A minibinder against the dTTP/UTP pyrophosphatase of Microvenator marinus

The site poses a mixed chemical problem. Leucines, an isoleucine, a phenylalanine and a tryptophan offer greasy surface, but acidic side chains, histidines and a few basic residues surround them. A strand and the loop after it also expose backbone groups that want hydrogen-bonding partners. A binder has to cover the greasy part without leaving the polar groups poorly matched. The target is dTTP/UTP pyrophosphatase from the bacterium Microvenator marinus, and the binder is a 65-residue minibinder. Every structure and every binding outcome described here was computed, and none was measured.

Target sequence: MILASGSPRRREMMEQMGFKVHVRPSDIPEIPDENEGPMAYTRRLCEEKARSVSSNLDSDLWVLAADTVVVQDEKILEKPGDFEHAVSMLKLLSGRWHEVITSFCWNRADVLRVESVTTRVKFWDLDAKTIADYVNSGEPMDKAGAYGIQGLGGLLVEEIEGSFHSVVGLPISHVVRMLNALESESK
Starting binder sequence: DIPRIALGMGLTRNGKWVTLIKVKDPNEPYSYVMLKSDGGYSLLFAKDFDEAMEMVKKYVEENFN

Predicted starting complex, target first:
């Protein structure tokens, strides 16, 4: 299979399921349209990533693309621009539930199917010292929503409702089940 | 060095840490994830918090020496 993602975590998860993974990162603009909801955005991006990679293939291998966003109050939380932005994002998330939406797409030739998995994540109540210490680690600065669950940011999380693997980067059981269904439908 | 942001249900020893995250996923048999300071994780098939914490304590005794 072809993985249209540069994420090491997504590659590792697919390899652990027994796939031979050929990585072909897509390079498409990741800009939400005005009034585009977070789920619609992730679905559009994973479709565009899959089609971009698939259109340049000289093979009939399945292409997997995915996109993950962190959502609070119906708004996508992007990567922080600086220390103060990271602090403000973590204050927004503190003591509350937020959503992590991962959409994924299998594509081969004219066959394309998209699924979205929404997971609710709750943070502990975070005091100013905890937030400052985490931001000073540098870990938030390259992450949507100013945190990542595999690392120090995992200490911020109290509870998950839904798929832990979706929060890591890929809802692996949903991904594999969809491919099995598609292969059963295709001869 | 113990992480300054260790909260809730975590254990630390010798600069390493583990913590528990409660997971409610009706499609999966595990109820907790043990997160590890090296970035790894384990899925815990525990009936409740007490059983999950016993698994964590056993892990710490076996791996944090």
């Amino acid at each position: 299979m072809i993985l249209a993602s540069g994420s090491p975590r997504r590659r590792e998860m697919m390899e652990q399921m027994g796939f031979k993974v050929h990585v072909r990162p897509s390079d498409i603009p990741e800009i939400p349209d005005e009034n585009e909801g977070p789920m619609a955005y992730t679905r559009r991006l994973c479709e565009e990533k899959a089609r971009s990679v698939s259109s340049n293939l000289d093979s009939d291998l399945w292409v997997l693309a995915a996109d993950t966003v962190v959502v609070q109050d119906e708004k996508i939380l992007e990567k922080p621009g600086d220390f103060e932005h990271a602090v403000s994002m973590l204050k927004l998330l503190s003591g509350r539930w937020h959503e992590v939406i991962t959409s994924f797409c299998w594509n081969r030739a004219d066959v394309l199917r998209v699924e979205s998995v929404t997971t609710r994540v709750k943070f502990w109540d975070l005091d100013a010292k905890t937030i400052a210490d985490y931001v000073n680690s540098g870990e938030p600065m390259d992450k949507a929503g100013a945190y990542g669950i595999q690392g120090l940011g995992g200490l911020l999380v109290e509870e998950i409702e839904g798929s832990f693997h979706s929060v890591v980067g890929l809802p692996i059981s949903h991904v594999v089940r969809m491919l099995n269904a598609l292969e059963s439908e295709s001869k | 060095d113990i992480p300054r942001i260790a909260l809730g249900m975590g254990l630390t020893r010798n600069g390493k840490w583990v913590t528990l995250i409660k997971v409610k996923d009706p499609n999966e048999p595990y109820s907790y994830v043990m997160l590890k300071s090296d970035g790894g994780y384990s899925l815990l098939f525990a009936k409740d918090f007490d059983e999950a914490m016993e698994m964590v304590k056993k892990y710490v005794e076996e791996n944090f020496n």

In the starting design, the binder's Ile5 and Trp17 covered target residues Leu152 and Leu155, its Ile21 and Val23 lay against Ile160, and its Tyr41 reached Phe164 and His165. Each mutant below was built on the best design so far, which at first was this starting design.

The first mutant carried three swaps: histidine in place of Met9, threonine in place of Lys24 and aspartate in place of Asn27. On the binder's first helix, Met9 only grazed the target's Trp124. Lys24, on the second strand, paired its charge with Glu159, touched Glu161 and made backbone hydrogen bonds with Ile160 and Gly162. Asn27, in a loop, had no steady contact. Predicted affinity increased relative to the starting design, so all three swaps were carried forward. Thr24 lost the salt bridge but kept both backbone bonds, while Asp27 gained a hydrogen bond to His174. That new polar contact may have helped, but the three effects cannot be separated.

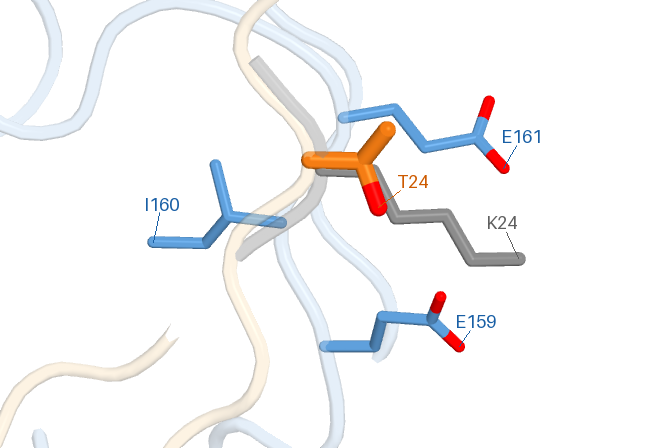
Threonine in place of Lys24, with the old side chain in gray, the new one in orange and the target's Glu159, Ile160 and Glu161 in blue. Throughout, dashed lines are the polar contacts of just the one model drawn; a bond that most other predictions lack is treated as absent in the text.

The next mutant had one swap, glutamate in place of Gly8. This helix residue had only brushed Trp124. Relative to the best design so far, the swap was predicted to strengthen the association with the target, and it was kept. Glu8 itself made no steady contact. The changes were in its neighbors: the binder's Arg4 now formed a salt bridge with Asp127 and a hydrogen bond to Thr130, while Leu7 let go of Trp124. The benefit was therefore probably indirect, perhaps through Arg4's charge pairing.

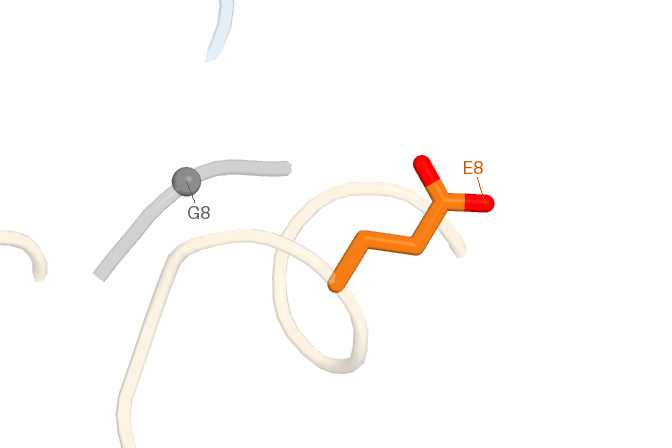
Glutamate in place of Gly8, with the old binder laid onto the new pose and no target residue close enough to be drawn.

Arginine in place of Tyr30 came next. Tyr30 sits in a loop, where its ring rested on the target's Phe164. With the best design so far as the baseline, this swap was predicted to lower affinity for the target, and Tyr30 stayed. Arg30 found no steady partner. Nearby, Glu28 lost its hydrogen bond to Ser173 and Leu35 lost its contact with Phe164. A likely reason is that a charged, flexible chain could not replace an aromatic ring beside a phenylalanine.

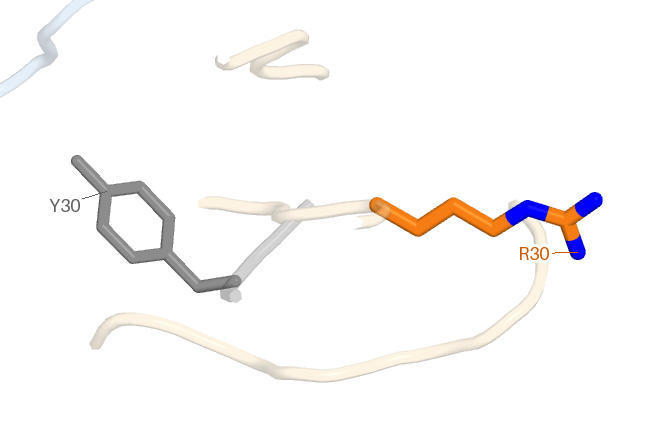
Arginine in place of Tyr30, with the old binder laid onto the new pose and no target residue close enough to be drawn.

Another mutant combined glutamine in place of Lys22, valine in place of Thr24 and glutamine in place of Leu43. Lys22 lay against Glu159 and shared a backbone hydrogen bond with Ile160. Thr24 held its backbone bonds to Ile160 and Gly162, and Leu43, on the fourth strand, touched His165. The computed affinity decreased greatly relative to the best design so far, which was left unchanged. The model gave no trustworthy placement for this mutant, so its new contacts cannot be read. Losing Lys22's positive charge near Glu159 may have contributed, but the swaps were never tested apart.

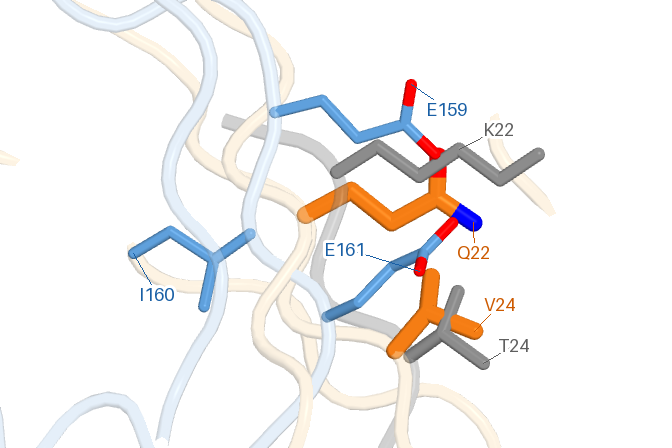
Valine in place of Thr24 and glutamine in place of Lys22, laid onto the earlier design's pose near the target's Glu159, Ile160 and Glu161.

Position 43 was then tried alone, with phenylalanine in place of Leu43, the residue that touched His165. The swap was not predicted to alter the association with the target noticeably, and leucine was retained. Phe43 reached both Phe164 and His165, but Leu35 gave up its own contact with Phe164. The larger ring may simply have taken over surface that a neighbor already covered.

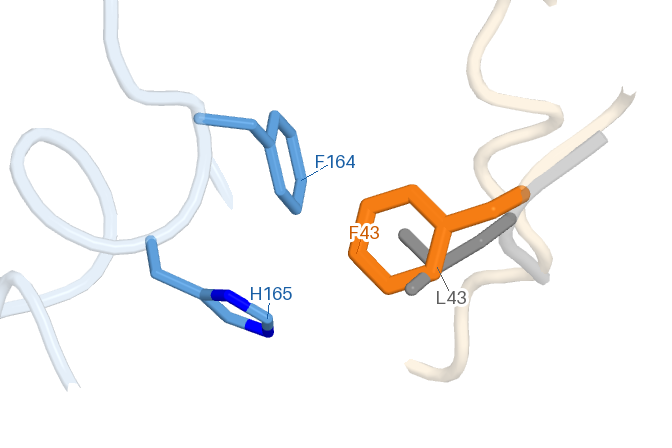
Phenylalanine in place of Leu43, near the target's Phe164 and His165.

On the helix, lysine in place of His9 tested a residue that by now lay against Trp124. With the best design so far as the baseline, the swap was predicted to keep affinity about level, and histidine stayed. Lys9 lay against the same tryptophan. Either side chain is probably long enough to cover part of that ring.

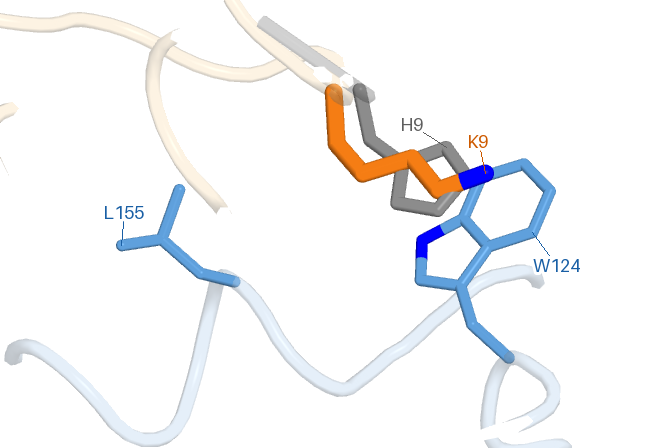
Lysine in place of His9, near the target's Trp124 and Leu155.

A triple mutant followed, with valine in place of Thr19, aspartate in place of Glu28 and proline in place of Tyr30. Thr19 touched Leu155, Glu28 hydrogen-bonded to Ser173, and Tyr30 covered Phe164. Modelled affinity decreased relative to the best design so far, and none of the swaps was adopted. Val19 still touched Leu155, but Asp28 and Pro30 had no steady contacts. Trp17 also lost Leu152, and Asp25 lost Gly162. The missing aromatic ring at position 30 is a plausible cause, though the mutant does not isolate it.

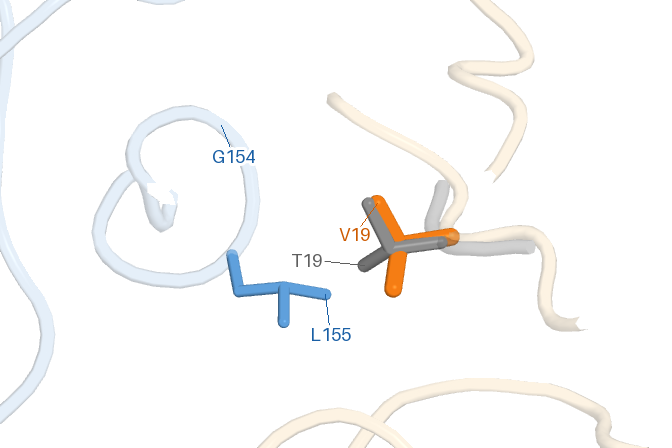
Valine in place of Thr19, near the target's Gly154 and Leu155.

The next mutant joined glutamate in place of Asp25, arginine in place of Tyr41 and alanine in place of Leu43. Asp25 touched Gly162. Tyr41, on the fourth strand, covered Gln150 and Phe164 and hydrogen-bonded to His165, which Leu43 also touched. Relative to the best design so far, the combination was predicted to weaken the association with the target severely, and it was dropped. Glu25 kept Gly162 and added Ser163, but Arg41 held only Phe164 and Ala43 touched nothing steadily. The backbone hydrogen bond from Gly39 to Gln150 disappeared as well. Together the smaller and charged side chains probably left His165 poorly covered.

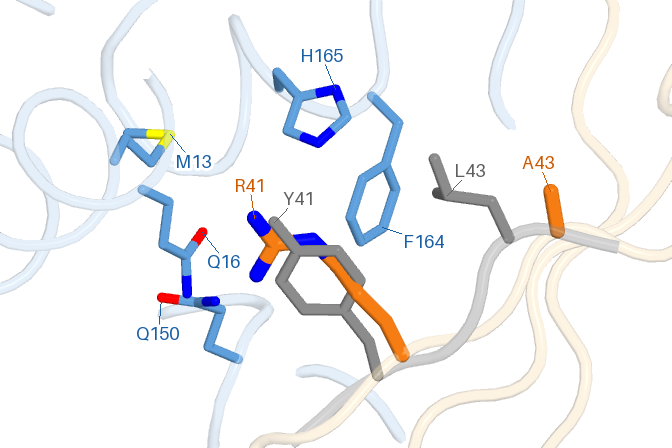
Arginine in place of Tyr41 and alanine in place of Leu43, near the target's Met13, Gln16, Gln150, Phe164 and His165.

Glutamine in place of Glu28 removed a charge from the loop residue that hydrogen-bonded to Ser173. With the best design so far as the baseline, predicted affinity stayed about the same, and glutamate was kept. Gln28 made only fleeting contact with Ser173. That hydrogen bond therefore seems to contribute little in the model.

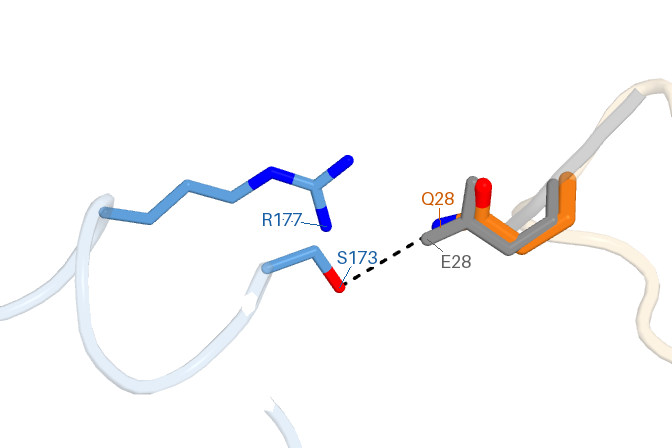
Glutamine in place of Glu28, near the target's Ser173 and Arg177.

Leucine in place of Ile21 changed the shape of a greasy side chain on the second strand, one that lay against Val157, Glu159 and Ile160. Predicted affinity roughly matched that of the best design so far, which kept its isoleucine. Leu21 held all three contacts and added Phe164. The two side chains are equally greasy and similar in size, which may be why the exchange mattered so little.

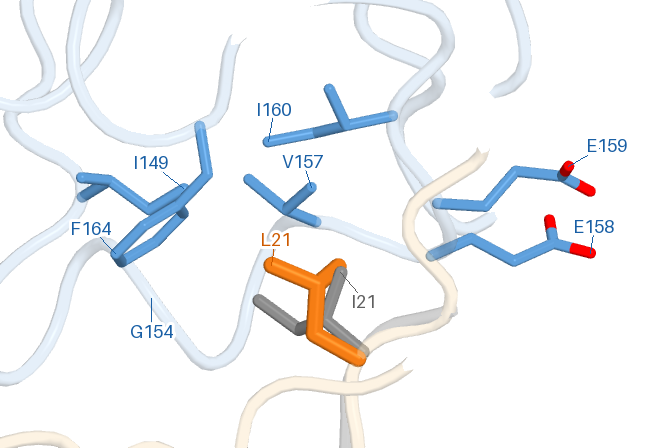
Leucine in place of Ile21, near the target's Ile149, Gly154, Val157, Glu158, Glu159, Ile160 and Phe164.

Three more swaps were then made together: tyrosine in place of His9, phenylalanine in place of Val33 and threonine in place of Tyr41. His9 touched Trp124, Val33 touched Phe164, and Tyr41 had its contacts with Gln150, Phe164 and His165. Relative to the best design so far, the association with the target was predicted to be far weaker, and the swaps were discarded. No reliable placement emerged, so the new contacts are unknown. Losing the ring at position 41 may have hurt, but the other two swaps could share the blame.

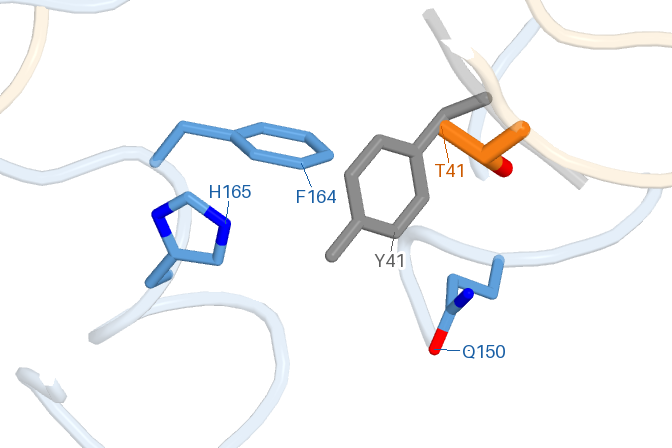
Threonine in place of Tyr41, laid onto the earlier design's pose near the target's Gln150, Phe164 and His165.

Another triple mutant had leucine in place of Trp17, methionine in place of Ile21 and threonine in place of Glu28. Trp17 spread over Gly151, Leu152 and Leu155, Ile21 lay on Val157, Glu159 and Ile160, and Glu28 hydrogen-bonded to Ser173. With the best design so far as the baseline, this set was predicted to lower affinity by a wide margin, and it was set aside. Leu17 kept only Leu155, and Thr28 had no steady contact. Met21 still met greasy neighbors, including Ile149 and Phe164, but Ile5 slid away from Leu155 and Leu156. The smaller side chain at position 17 probably left the leucines less covered, though the set cannot prove it.

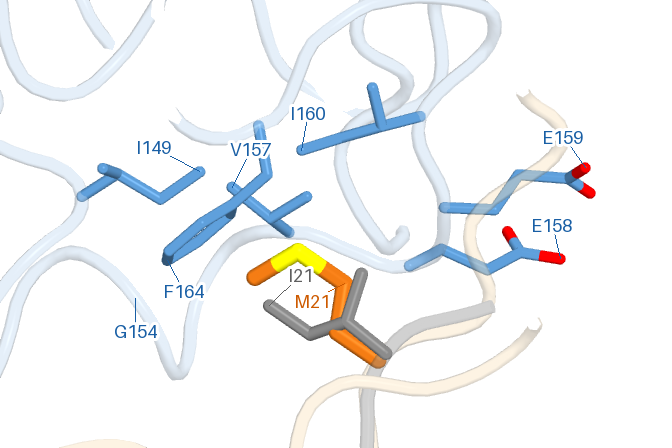
Methionine in place of Ile21, near the target's Ile149, Gly154, Val157, Glu158, Glu159, Ile160 and Phe164.

Glutamate in place of Asp27 lengthened the acidic side chain that hydrogen-bonded to His174. The computed affinity was about the same as that of the best design so far, and aspartate remained. Glu27 kept the bond to His174 and added a salt bridge with Arg177. The contacts do not explain why this extra pairing brought no predicted gain.

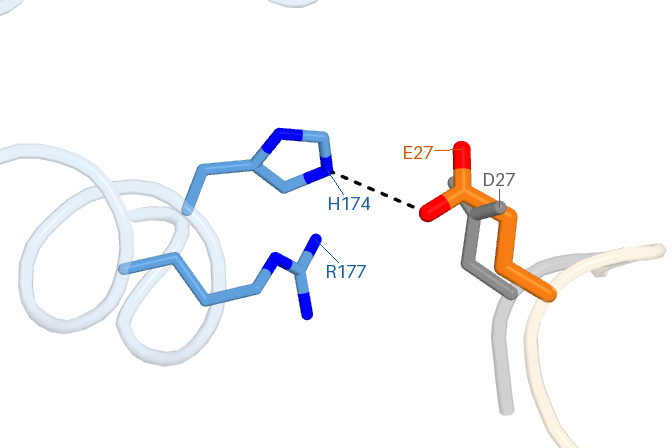
Glutamate in place of Asp27, near the target's His174 and Arg177.

Lysine in place of Tyr41 tested that position by itself. The tyrosine covered Gln150 and Phe164 and hydrogen-bonded to His165. Relative to the best design so far, the swap was predicted to weaken the association with the target, and tyrosine stayed. Lys41 kept Phe164 but lost the other two partners, and Gly39 lost its backbone hydrogen bond to Gln150. Lysine has neither the ring nor the hydroxyl of tyrosine, which likely explains the loss.

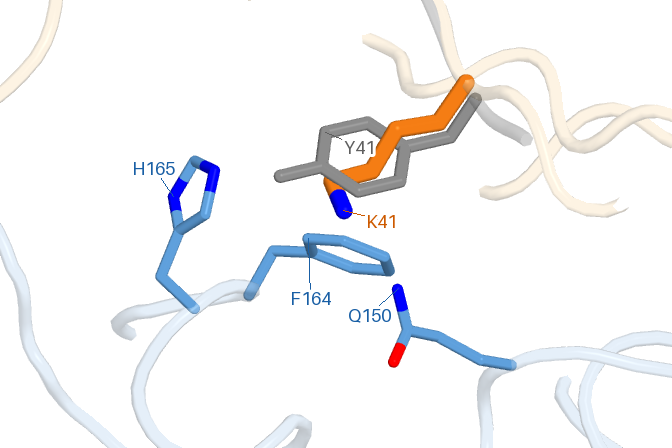
Lysine in place of Tyr41, near the target's Gln150, Phe164 and His165.

A further mutant put threonine in place of Asp25, phenylalanine in place of Asp27 and aspartate in place of Tyr41. Asp25 touched Gly162, Asp27 hydrogen-bonded to His174, and Tyr41 made its usual three contacts. With the best design so far as the baseline, the trio was predicted to lower affinity sharply, and it was rejected. Thr25 kept Gly162, but Phe27 had no steady partner. Asp41 touched Phe164 and hydrogen-bonded to Gln150, yet lost His165. A short acidic chain is probably a poor substitute for a ring here, although the swap at position 27 may also have cost something.

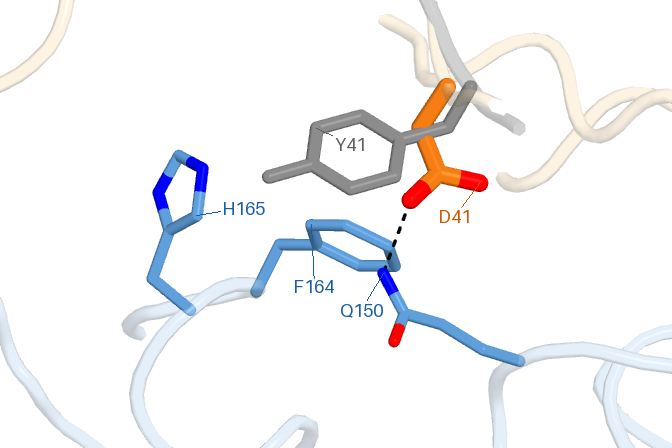
Aspartate in place of Tyr41, near the target's Gln150, Phe164 and His165.

The overall best was therefore the mutant with glutamate at position 8, which also carried His9, Thr24 and Asp27. It was predicted to bind better than the starting design.

Final binder sequence: DIPRIALEHGLTRNGKWVTLIKVTDPDEPYSYVMLKSDGGYSLLFAKDFDEAMEMVKKYVEENFN

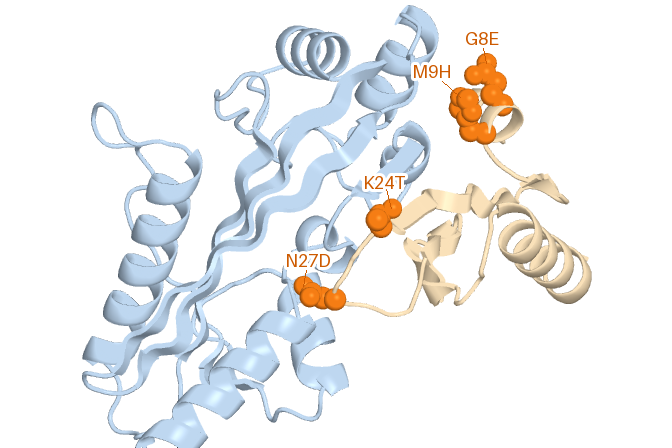
The whole final complex, with the target in pale blue, the binder in pale orange and the side chains that differ from the start shown as orange spheres.

The predictions favor a binder that meets this target with aromatic rings at two positions. Tyr41 should cover Gln150 and Phe164 and hydrogen-bond to His165: lysine alone was predicted to cost affinity, and arginine, threonine and aspartate appeared only in mutants that fared much worse. Tyr30 should cover Phe164, since arginine alone was costly there and proline belonged to a weaker set. Trp17 probably deserves its bulk over Leu152 and Leu155, but its only replacement came with other swaps.

Position 21 wants a greasy side chain, and isoleucine and leucine served equally well. At position 43, leucine and phenylalanine were equivalent, while alanine and glutamine are doubtful because they were tested only in groups. An acidic residue suits position 27 near His174, whether aspartate or glutamate. Positions 9 and 28 look more forgiving, as His9 could become lysine and Glu28 glutamine with little predicted change. Glutamate at position 8 was favorable without touching the target, so a helpful swap need not make a contact of its own. What the predictions advise most clearly against is giving up the ring at position 30 or 41 for a charged side chain.